An arginine on a strand of the target, a bacterial protein with a NusG-like N-terminal domain, marked the middle of this binding site. It offered a 68-residue minibinder both a positive charge to pair with and a long stem to pack against. All structures and effects described here are model predictions, untested by experiment.

Target sequence: MSTSAQFALSAQPDWFALRVKPHAERSLFAALRSNGVDAMLPLYPDRRQWSDRLKTLDRPLFPGYLFCRLLPSTPLKLVTLPGAIGFVHFGAGPAPIPDPEIQALLQILDSGRRLRPLALIREGQLVRVVSGPLAGLTGPVLRIKDGHCLVVSVEILQRSVAVTLDGDSVMPCA

Starting binder: GDDEELDLFEILDEIRDLAPDFDDDEFYYFQQQVFQYMLEENGGEARITRRELRRLYREFKREMREQQ

The predicted pose of the binder on its target:
Amino acid sequence: MSTSAQFALSAQPDWFALRVKPHAERSLFAALRSNGVDAMLPLYPDRRQWSDRLKTLDRPLFPGYLFCRLLPSTPLKLVTLPGAIGFVHFGAGPAPIPDPEIQALLQILDSGRRLRPLALIREGQLVRVVSGPLAGLTGPVLRIKDGHCLVVSVEILQRSVAVTLDGDSVMPCA
Amino acid sequence: GDDEELDLFEILDEIRDLAPDFDDDEFYYFQQQVFQYMLEENGGEARITRRELRRLYREFKREMREQQ
Repeated sequence: MSTSAQFALSAQPDWFALRVKPHAERSLFAALRSNGVDAMLPLYPDRRQWSDRLKTLDRPLFPGYLFCRLLPSTPLKLVTLPGAIGFVHFGAGPAPIPDPEIQALLQILDSGRRLRPLALIREGQLVRVVSGPLAGLTGPVLRIKDGHCLVVSVEILQRSVAVTLDGDSVMPCA
Repeated sequence: GDDEELDLFEILDEIRDLAPDFDDDEFYYFQQQVFQYMLEENGGEARITRRELRRLYREFKREMREQQ
């Protein structure tokens, strides 16, 4: 298979985390989209922060970060956008986020379950979810008053998300 | 009441209420201090009350001032 363009597939697009100045997540997300960048800004609804009542605002699930799907040649231009601080690095260059972590985030965002930003937690029995919209995900499970929650992590950020399990079946991981 | 135990989601929401001015680093760092307390002080029972959480918050704020 002779493919100069496919031989350059060592340059396949990956997901990266872009650090964002405080409170600039939405404006930078809009700028990225305006520049044709495949970007994701995970949000969750939060009603507890509003003394005014009756308002629900979407808050960043990973405050200070956005996720971008980029070719290796693209990241340098993006750090010039207003609000961009820089990409998260591992070693000498931007660190790609493993695809399973991105897929887990997309799945929990589409699940309709309650989500909360969480510091990295490794405690809890490791399970696989076997039913419901979160089926196939693995991670620690913790008790809460309404049942249990699954902990989903993005390792390079050292951050997690708690997501509720509404009676879904789980099985221990051996 | 302040002596009722909080679950994880209640803890996270209470931290937001106590510390509306935390930046992102402070928010995550304080969460880790709370979880460390729960593991060490309760002998593996991950329990904390609202009163204890507020005490931890005051101690955290005092320590941050002393580091400046």

That arginine, Arg116, touched Phe9, Leu12 and Asp13 of the binder's first helix, while the second helix lay along target residues Leu118, Ala119 and Ile121. Each design placed replacements in the current lead, initially the starting binder, and only an improvement was carried forward.

## Design 1

Phe9→Met, Arg16→Ala and Tyr28→Phe were computed to be neutral together. Met9 kept most of the old ring's partners, including the target's Ile144 and Cys149, and Phe28 still lay against target Leu118 and Ala119. Ala16 removed a positive charge near target Arg59, so gains and losses may have cancelled.

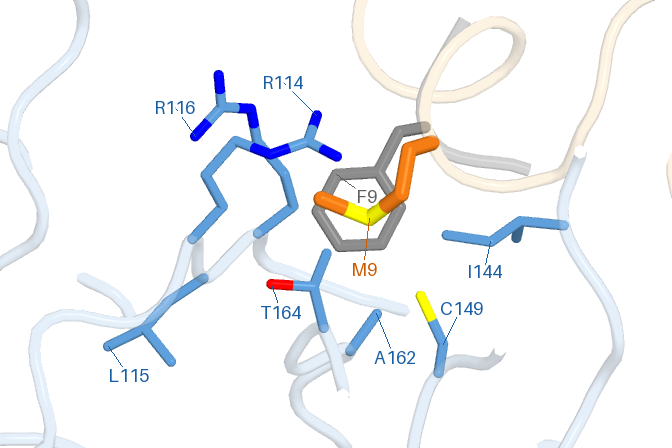
Phe9→Met by target Arg116, Ile144 and Cys149, with the old side chain gray, the new one orange and target residues blue. These views use one predicted model apiece and draw its polar contacts as dashes; some don't hold up in repeat predictions, and the text doesn't count them.

## Design 2

Phe9→Tyr with Leu39→Asp was computed to be strongly unfavorable. The binder shifted pose, leaving Tyr9 against target Pro82. The added hydroxyl may have fitted the original pocket poorly, or Asp39 may have been repelled by target Glu123, which the leucine had touched.

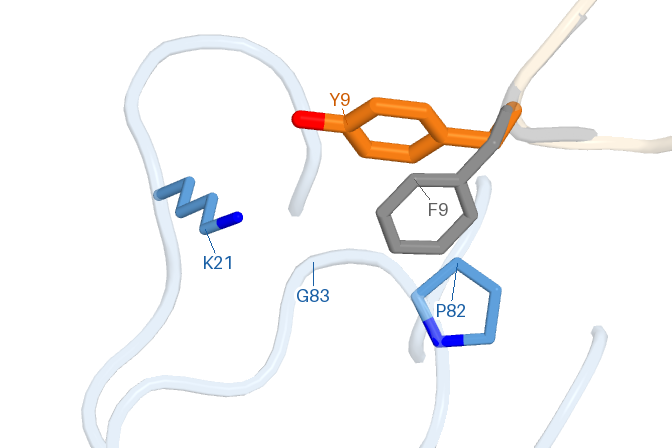
Phe9→Tyr near target Lys21 and Pro82, with the old binder laid onto the new pose.

## Design 3

Asp13→Tyr and Phe27→Ile were computed to have a very unfavorable effect. Tyr13 gave up a salt bridge with target Arg116 and only grazed target Arg48, while Ile27 lost a faint contact with target Pro117. The missing charge pair was a plausible cause.

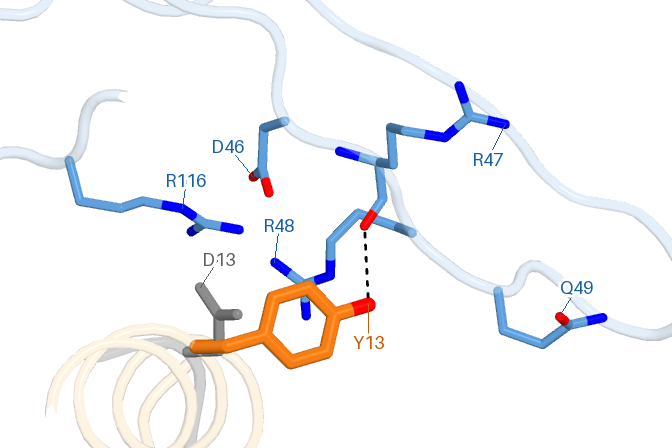
Asp13→Tyr near target Arg48 and Arg116.

## Design 4

Phe9→Met, Glu10→Leu and Leu12→Phe were computed to be unfavorable. Leu10 could not keep the salt bridge to target Lys145, and Phe12 exchanged target Arg116 and Leu118 for Tyr44 and Pro117. Since Met9 had been tolerated earlier, the other replacements seemed likelier culprits.

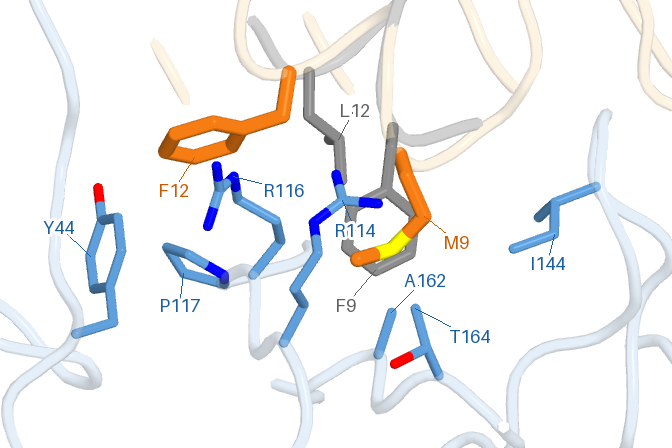
Phe9→Met and Leu12→Phe by target Tyr44, Arg116 and Ile144.

## Design 5

For Arg16→Tyr with Asp17→Phe, the computed effect was strongly unfavorable. Tyr16 packed against the target's Arg48 and Arg59, but Phe17 forfeited the salt bridge to Arg48. Aromatic packing apparently could not stand in for charge pairing here.

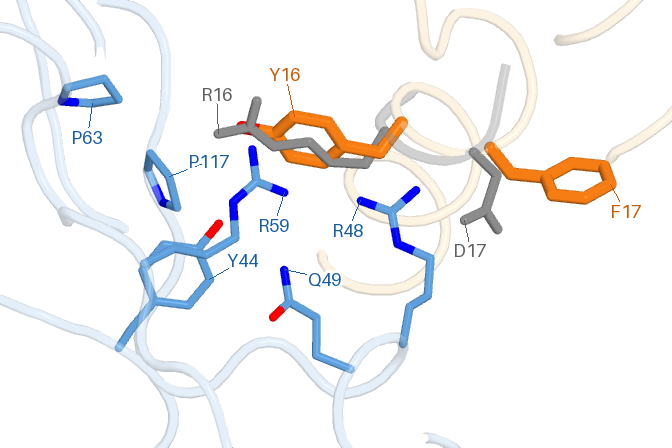
Arg16→Tyr and Asp17→Phe near target Arg48 and Arg59.

## Design 6

Arg16→Lys and Asp24→Glu were computed to be unfavorable. Lys16 found no lasting partner, while Glu24 stayed on target Pro63. Both kept their charges, and the cost may have been indirect: binder Phe9 lost target Cys149, and binder Glu5 lost a backbone hydrogen bond to target Lys145.

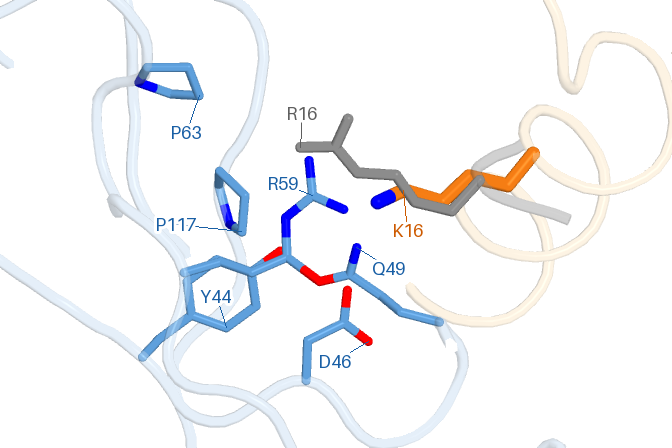
Arg16→Lys near target Asp46 and Arg59.

## Design 7

Gln31→Glu plus Phe35→Asn was computed to be highly unfavorable, and the binder could not be placed reliably. Gln31 had hydrogen-bonded to the backbone of target Ala119, and Phe35 had covered target Leu118 and Ile121. A charge and a small polar group probably suited this greasy surface poorly.

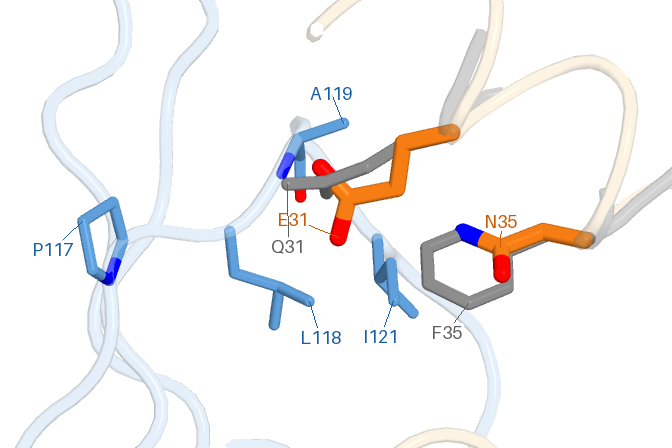
Gln31→Glu and Phe35→Asn, laid onto the earlier pose, by target Leu118, Ala119 and Ile121.

## Design 8

Glu10→Trp and Phe35→Tyr were computed to be strongly unfavorable, leaving the binding mode uncertain. Tryptophan removed the charge that had paired with target Lys145, while tyrosine added a hydroxyl to the ring that had covered target Leu118 and Ile121. Either could have been responsible.

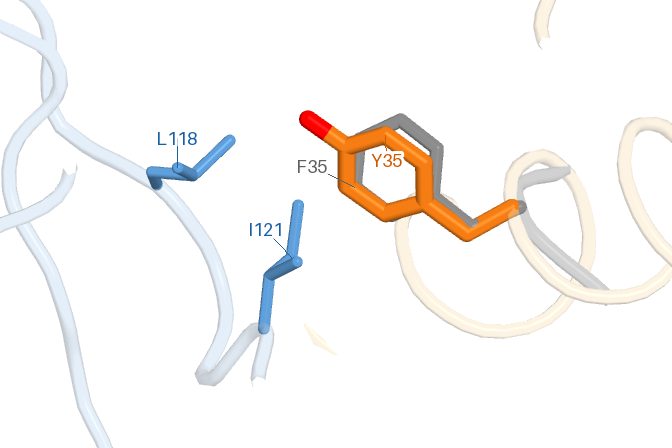
Phe35→Tyr, laid onto the earlier pose, by target Leu118 and Ile121.

## Design 9

The combination of Leu8→Asp, Glu14→Pro and Tyr28→Phe was computed to be very unfavorable, with no dependable placement. Phe28 had been tolerated before. More likely, proline disrupted the first helix, although Glu14 had no steady target partner, or aspartate was a poor substitute for the leucine touching target Leu118.

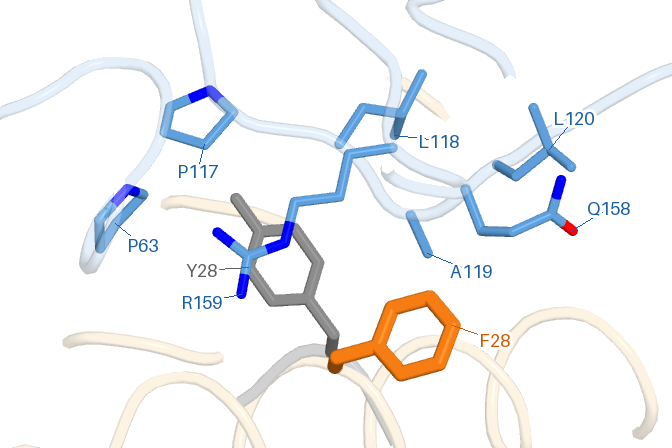
Tyr28→Phe, laid onto the earlier pose, by target Pro63, Leu118 and Arg159.

## Design 10

Asp24→Ile and Leu39→Arg were computed to be favorable, and this design became the current lead. Ile24 removed a negative charge near target Glu25 and packed against both Pro22 and Pro63 of the target, whose rings suit a nonpolar neighbor. Arg39 formed a salt bridge with target Glu123, where leucine had only packed. Either or both could explain the gain.

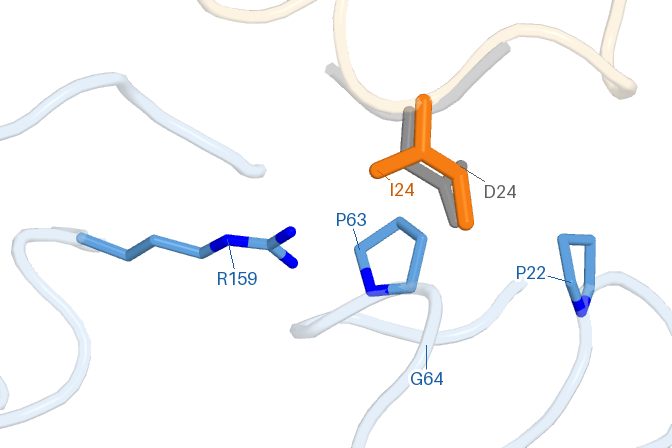
Asp24→Ile by target Pro22 and Pro63.

## Design 11

Phe9→Leu, Glu10→Asp and Phe27→Leu were computed to be strongly unfavorable. Asp10 preserved the salt bridge to target Lys145, but Leu9 retained only Ile144 and Cys149 of its target partners, and Leu27 lost target Pro117. Reduced packing at either place may have contributed.

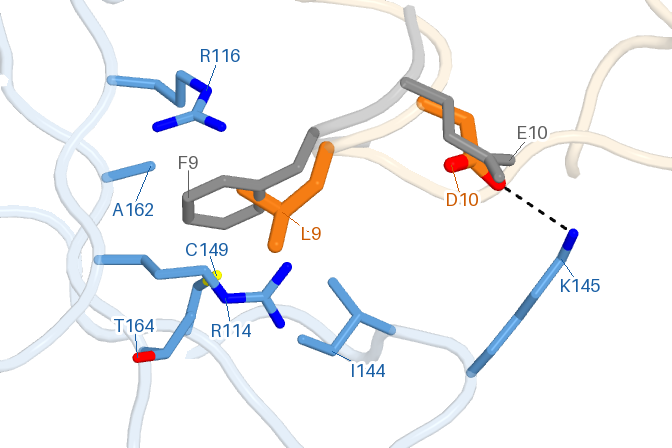
Phe9→Leu and Glu10→Asp by target Ile144, Lys145 and Cys149.

## Design 12

With Phe9→Arg and Glu10→Lys, the computed result was highly unfavorable, and no trustworthy pose emerged. Both introduced positive charge where the old residues had faced the target's Arg114, Arg116 and Lys145, making repulsion a reasonable explanation.

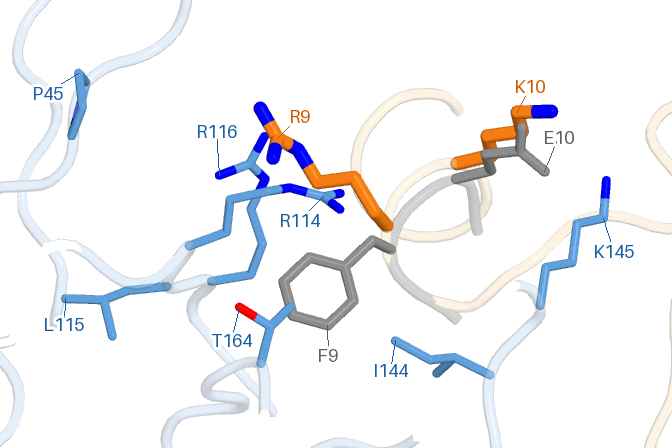
Phe9→Arg and Glu10→Lys, laid onto the earlier pose, by target Arg114, Arg116 and Lys145.

## Design 13

Arg16→Glu, Ala46→Val and Arg47→Tyr were computed to be favorable, making this the current lead. In the previous lead, Arg16 had paired with target Asp46 but crowded the target's Arg48, Arg59 and Arg116. Glu16 formed salt bridges with those arginines, at the price of lying near Asp46. In a binder loop, Val46 gained packing against target Glu123 and Leu142, while Tyr47 stayed clear of the target. The charge reversal offered a persuasive explanation, though it was not tested alone.

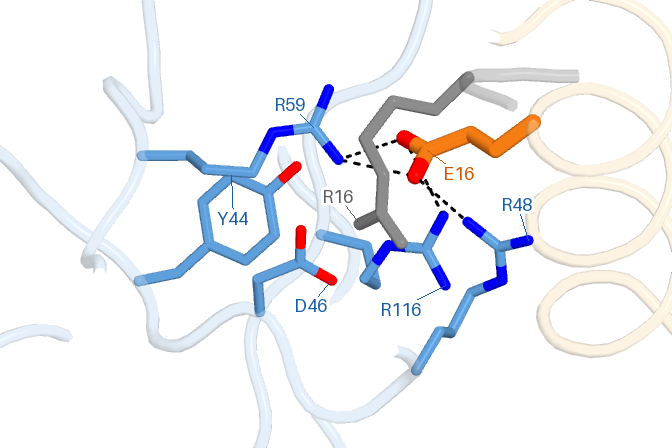
Arg16→Glu among target Asp46, Arg48, Arg59 and Arg116.

## Design 14

Tyr28→Leu with Ile48→Met was computed to be strongly unfavorable. Leu28 lost the tyrosine's packing on target Leu118 and its hydrogen bond to target Arg159; binder position 48 had no steady target contact before or after. Given the earlier tolerance of Phe28, the ring probably mattered more than the hydroxyl.

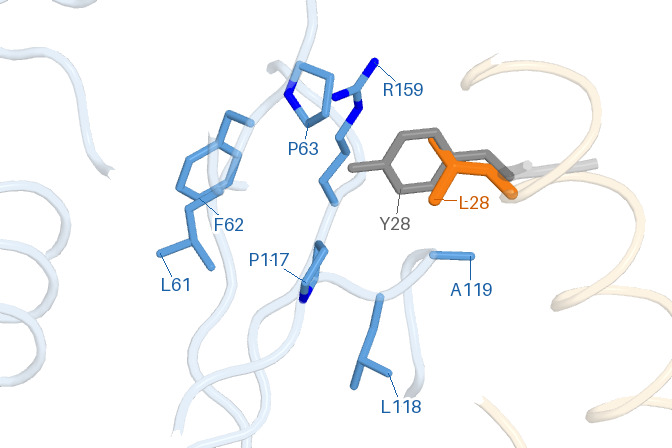
Tyr28→Leu by target Leu118, Ala119 and Arg159.

## Design 15

Glu5→Trp and Phe9→Ile were computed to make little difference. Trp5 kept the hydrogen bond to target Lys145, which used the binder's backbone. Ile9 held target Ile144, Cys149 and Thr164 but lost Arg114, Arg116 and Ala162. The contacts did not explain why this loss was tolerated.

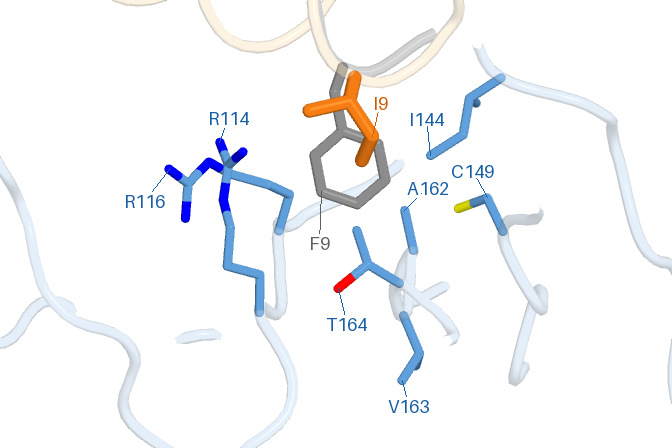
Phe9→Ile by target Ile144, Cys149 and Thr164.

## Design 16

Phe9→Trp, Asp17→Asn and Tyr28→Trp were computed to be unfavorable. Trp9 additionally reached target Leu115, and Trp28 touched target Pro63 but lost the hydrogen bond to Arg159. Asn17 gave up the salt bridge to target Arg48. The extra packing apparently did not repay the lost polar interactions.

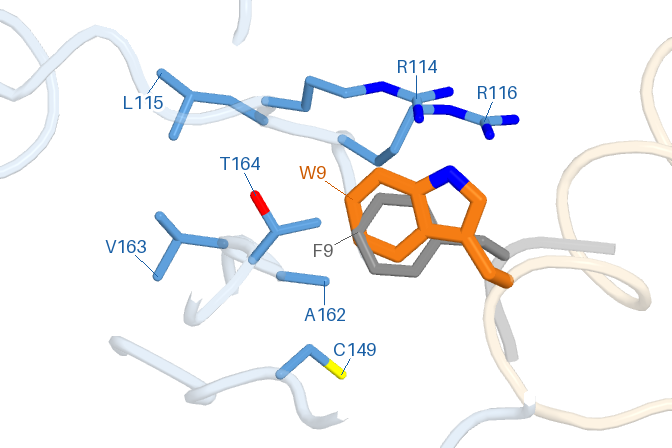
Phe9→Trp by target Arg114, Leu115 and Arg116.

## Design 17

The computed effect of Asp25→Glu, Gln32→Arg and Glu52→Ala was essentially neutral. Binder positions 25 and 52 stayed out of steady contact with the target, and position 32 only brushed target Ala119 with either side chain, consistent with minor roles.

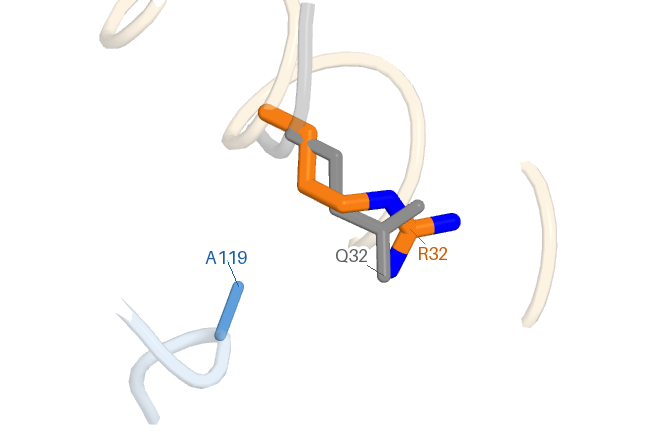
Gln32→Arg near target Ala119.

## Design 18

Glu16→Arg, Ile24→Asp and Arg39→Leu were computed to be strongly unfavorable. These returns to the starting residues removed the salt bridges from positions 16 and 39, gave up packing on target Pro22, and restored like charges near target Arg59 and Glu25. This supported the collective value of Glu16, Ile24 and Arg39 without separating their contributions.

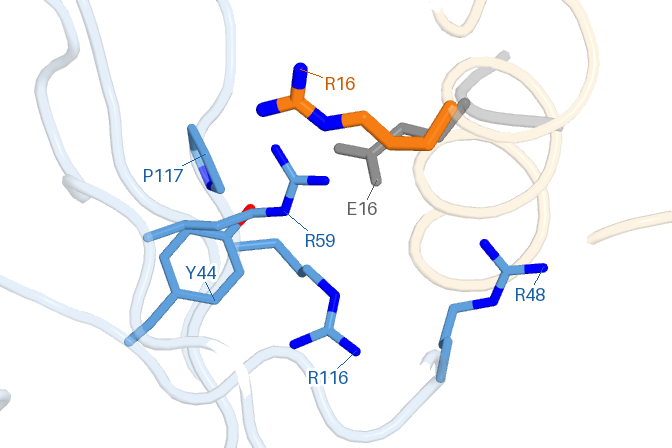
Glu16→Arg near target Arg48, Arg59 and Arg116.

## What the predictions favored

Design 13 was the best overall, carrying Arg16→Glu, Asp24→Ile, Leu39→Arg, Ala46→Val and Arg47→Tyr. It was computed to be more favorable than the starting binder, with a confidently modelled interface.

Final binder: GDDEELDLFEILDEIEDLAPDFDIDEFYYFQQQVFQYMREENGGEVYITRRELRRLYREFKREMREQQ

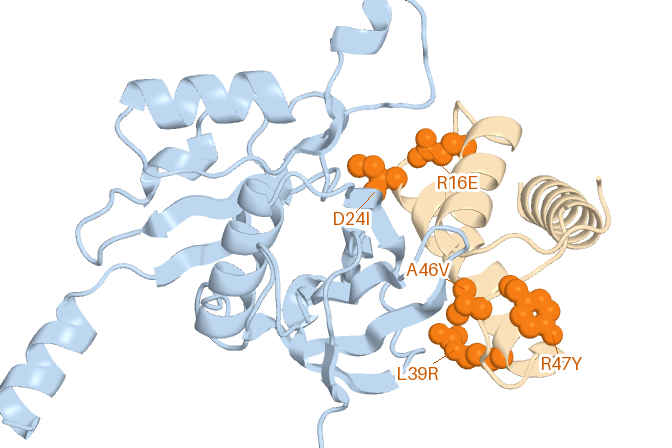
The final complex, with the target pale blue, the binder pale orange and side chains that differ from the start as orange spheres.

Although no replacement was tested alone, the predictions favored an acidic face on the binder's first helix: Glu10 for target Lys145, and Asp13, Glu16 and Asp17 for target Arg48, Arg59, Arg114 and Arg116. Binder position 9 suited a hydrophobic side chain against target Ile144 and Cys149. Phenylalanine was retained, and methionine and isoleucine appeared in neutral designs, but leucine, tyrosine and tryptophan appeared only in unfavorable ones.

On the second helix, they favored nonpolar Ile24 against the target's prolines, aromatic Tyr28 and Phe35 around target Leu118, and Gln31 bonding to the backbone of target Ala119. Positive Arg39 complemented target Glu123, with binder Val46 packing nearby.

The predictions argued against removing the first helix's salt bridges, pointing positive charge at the target's basic cluster, placing polar groups on its hydrophobic patch, or putting proline within the helix.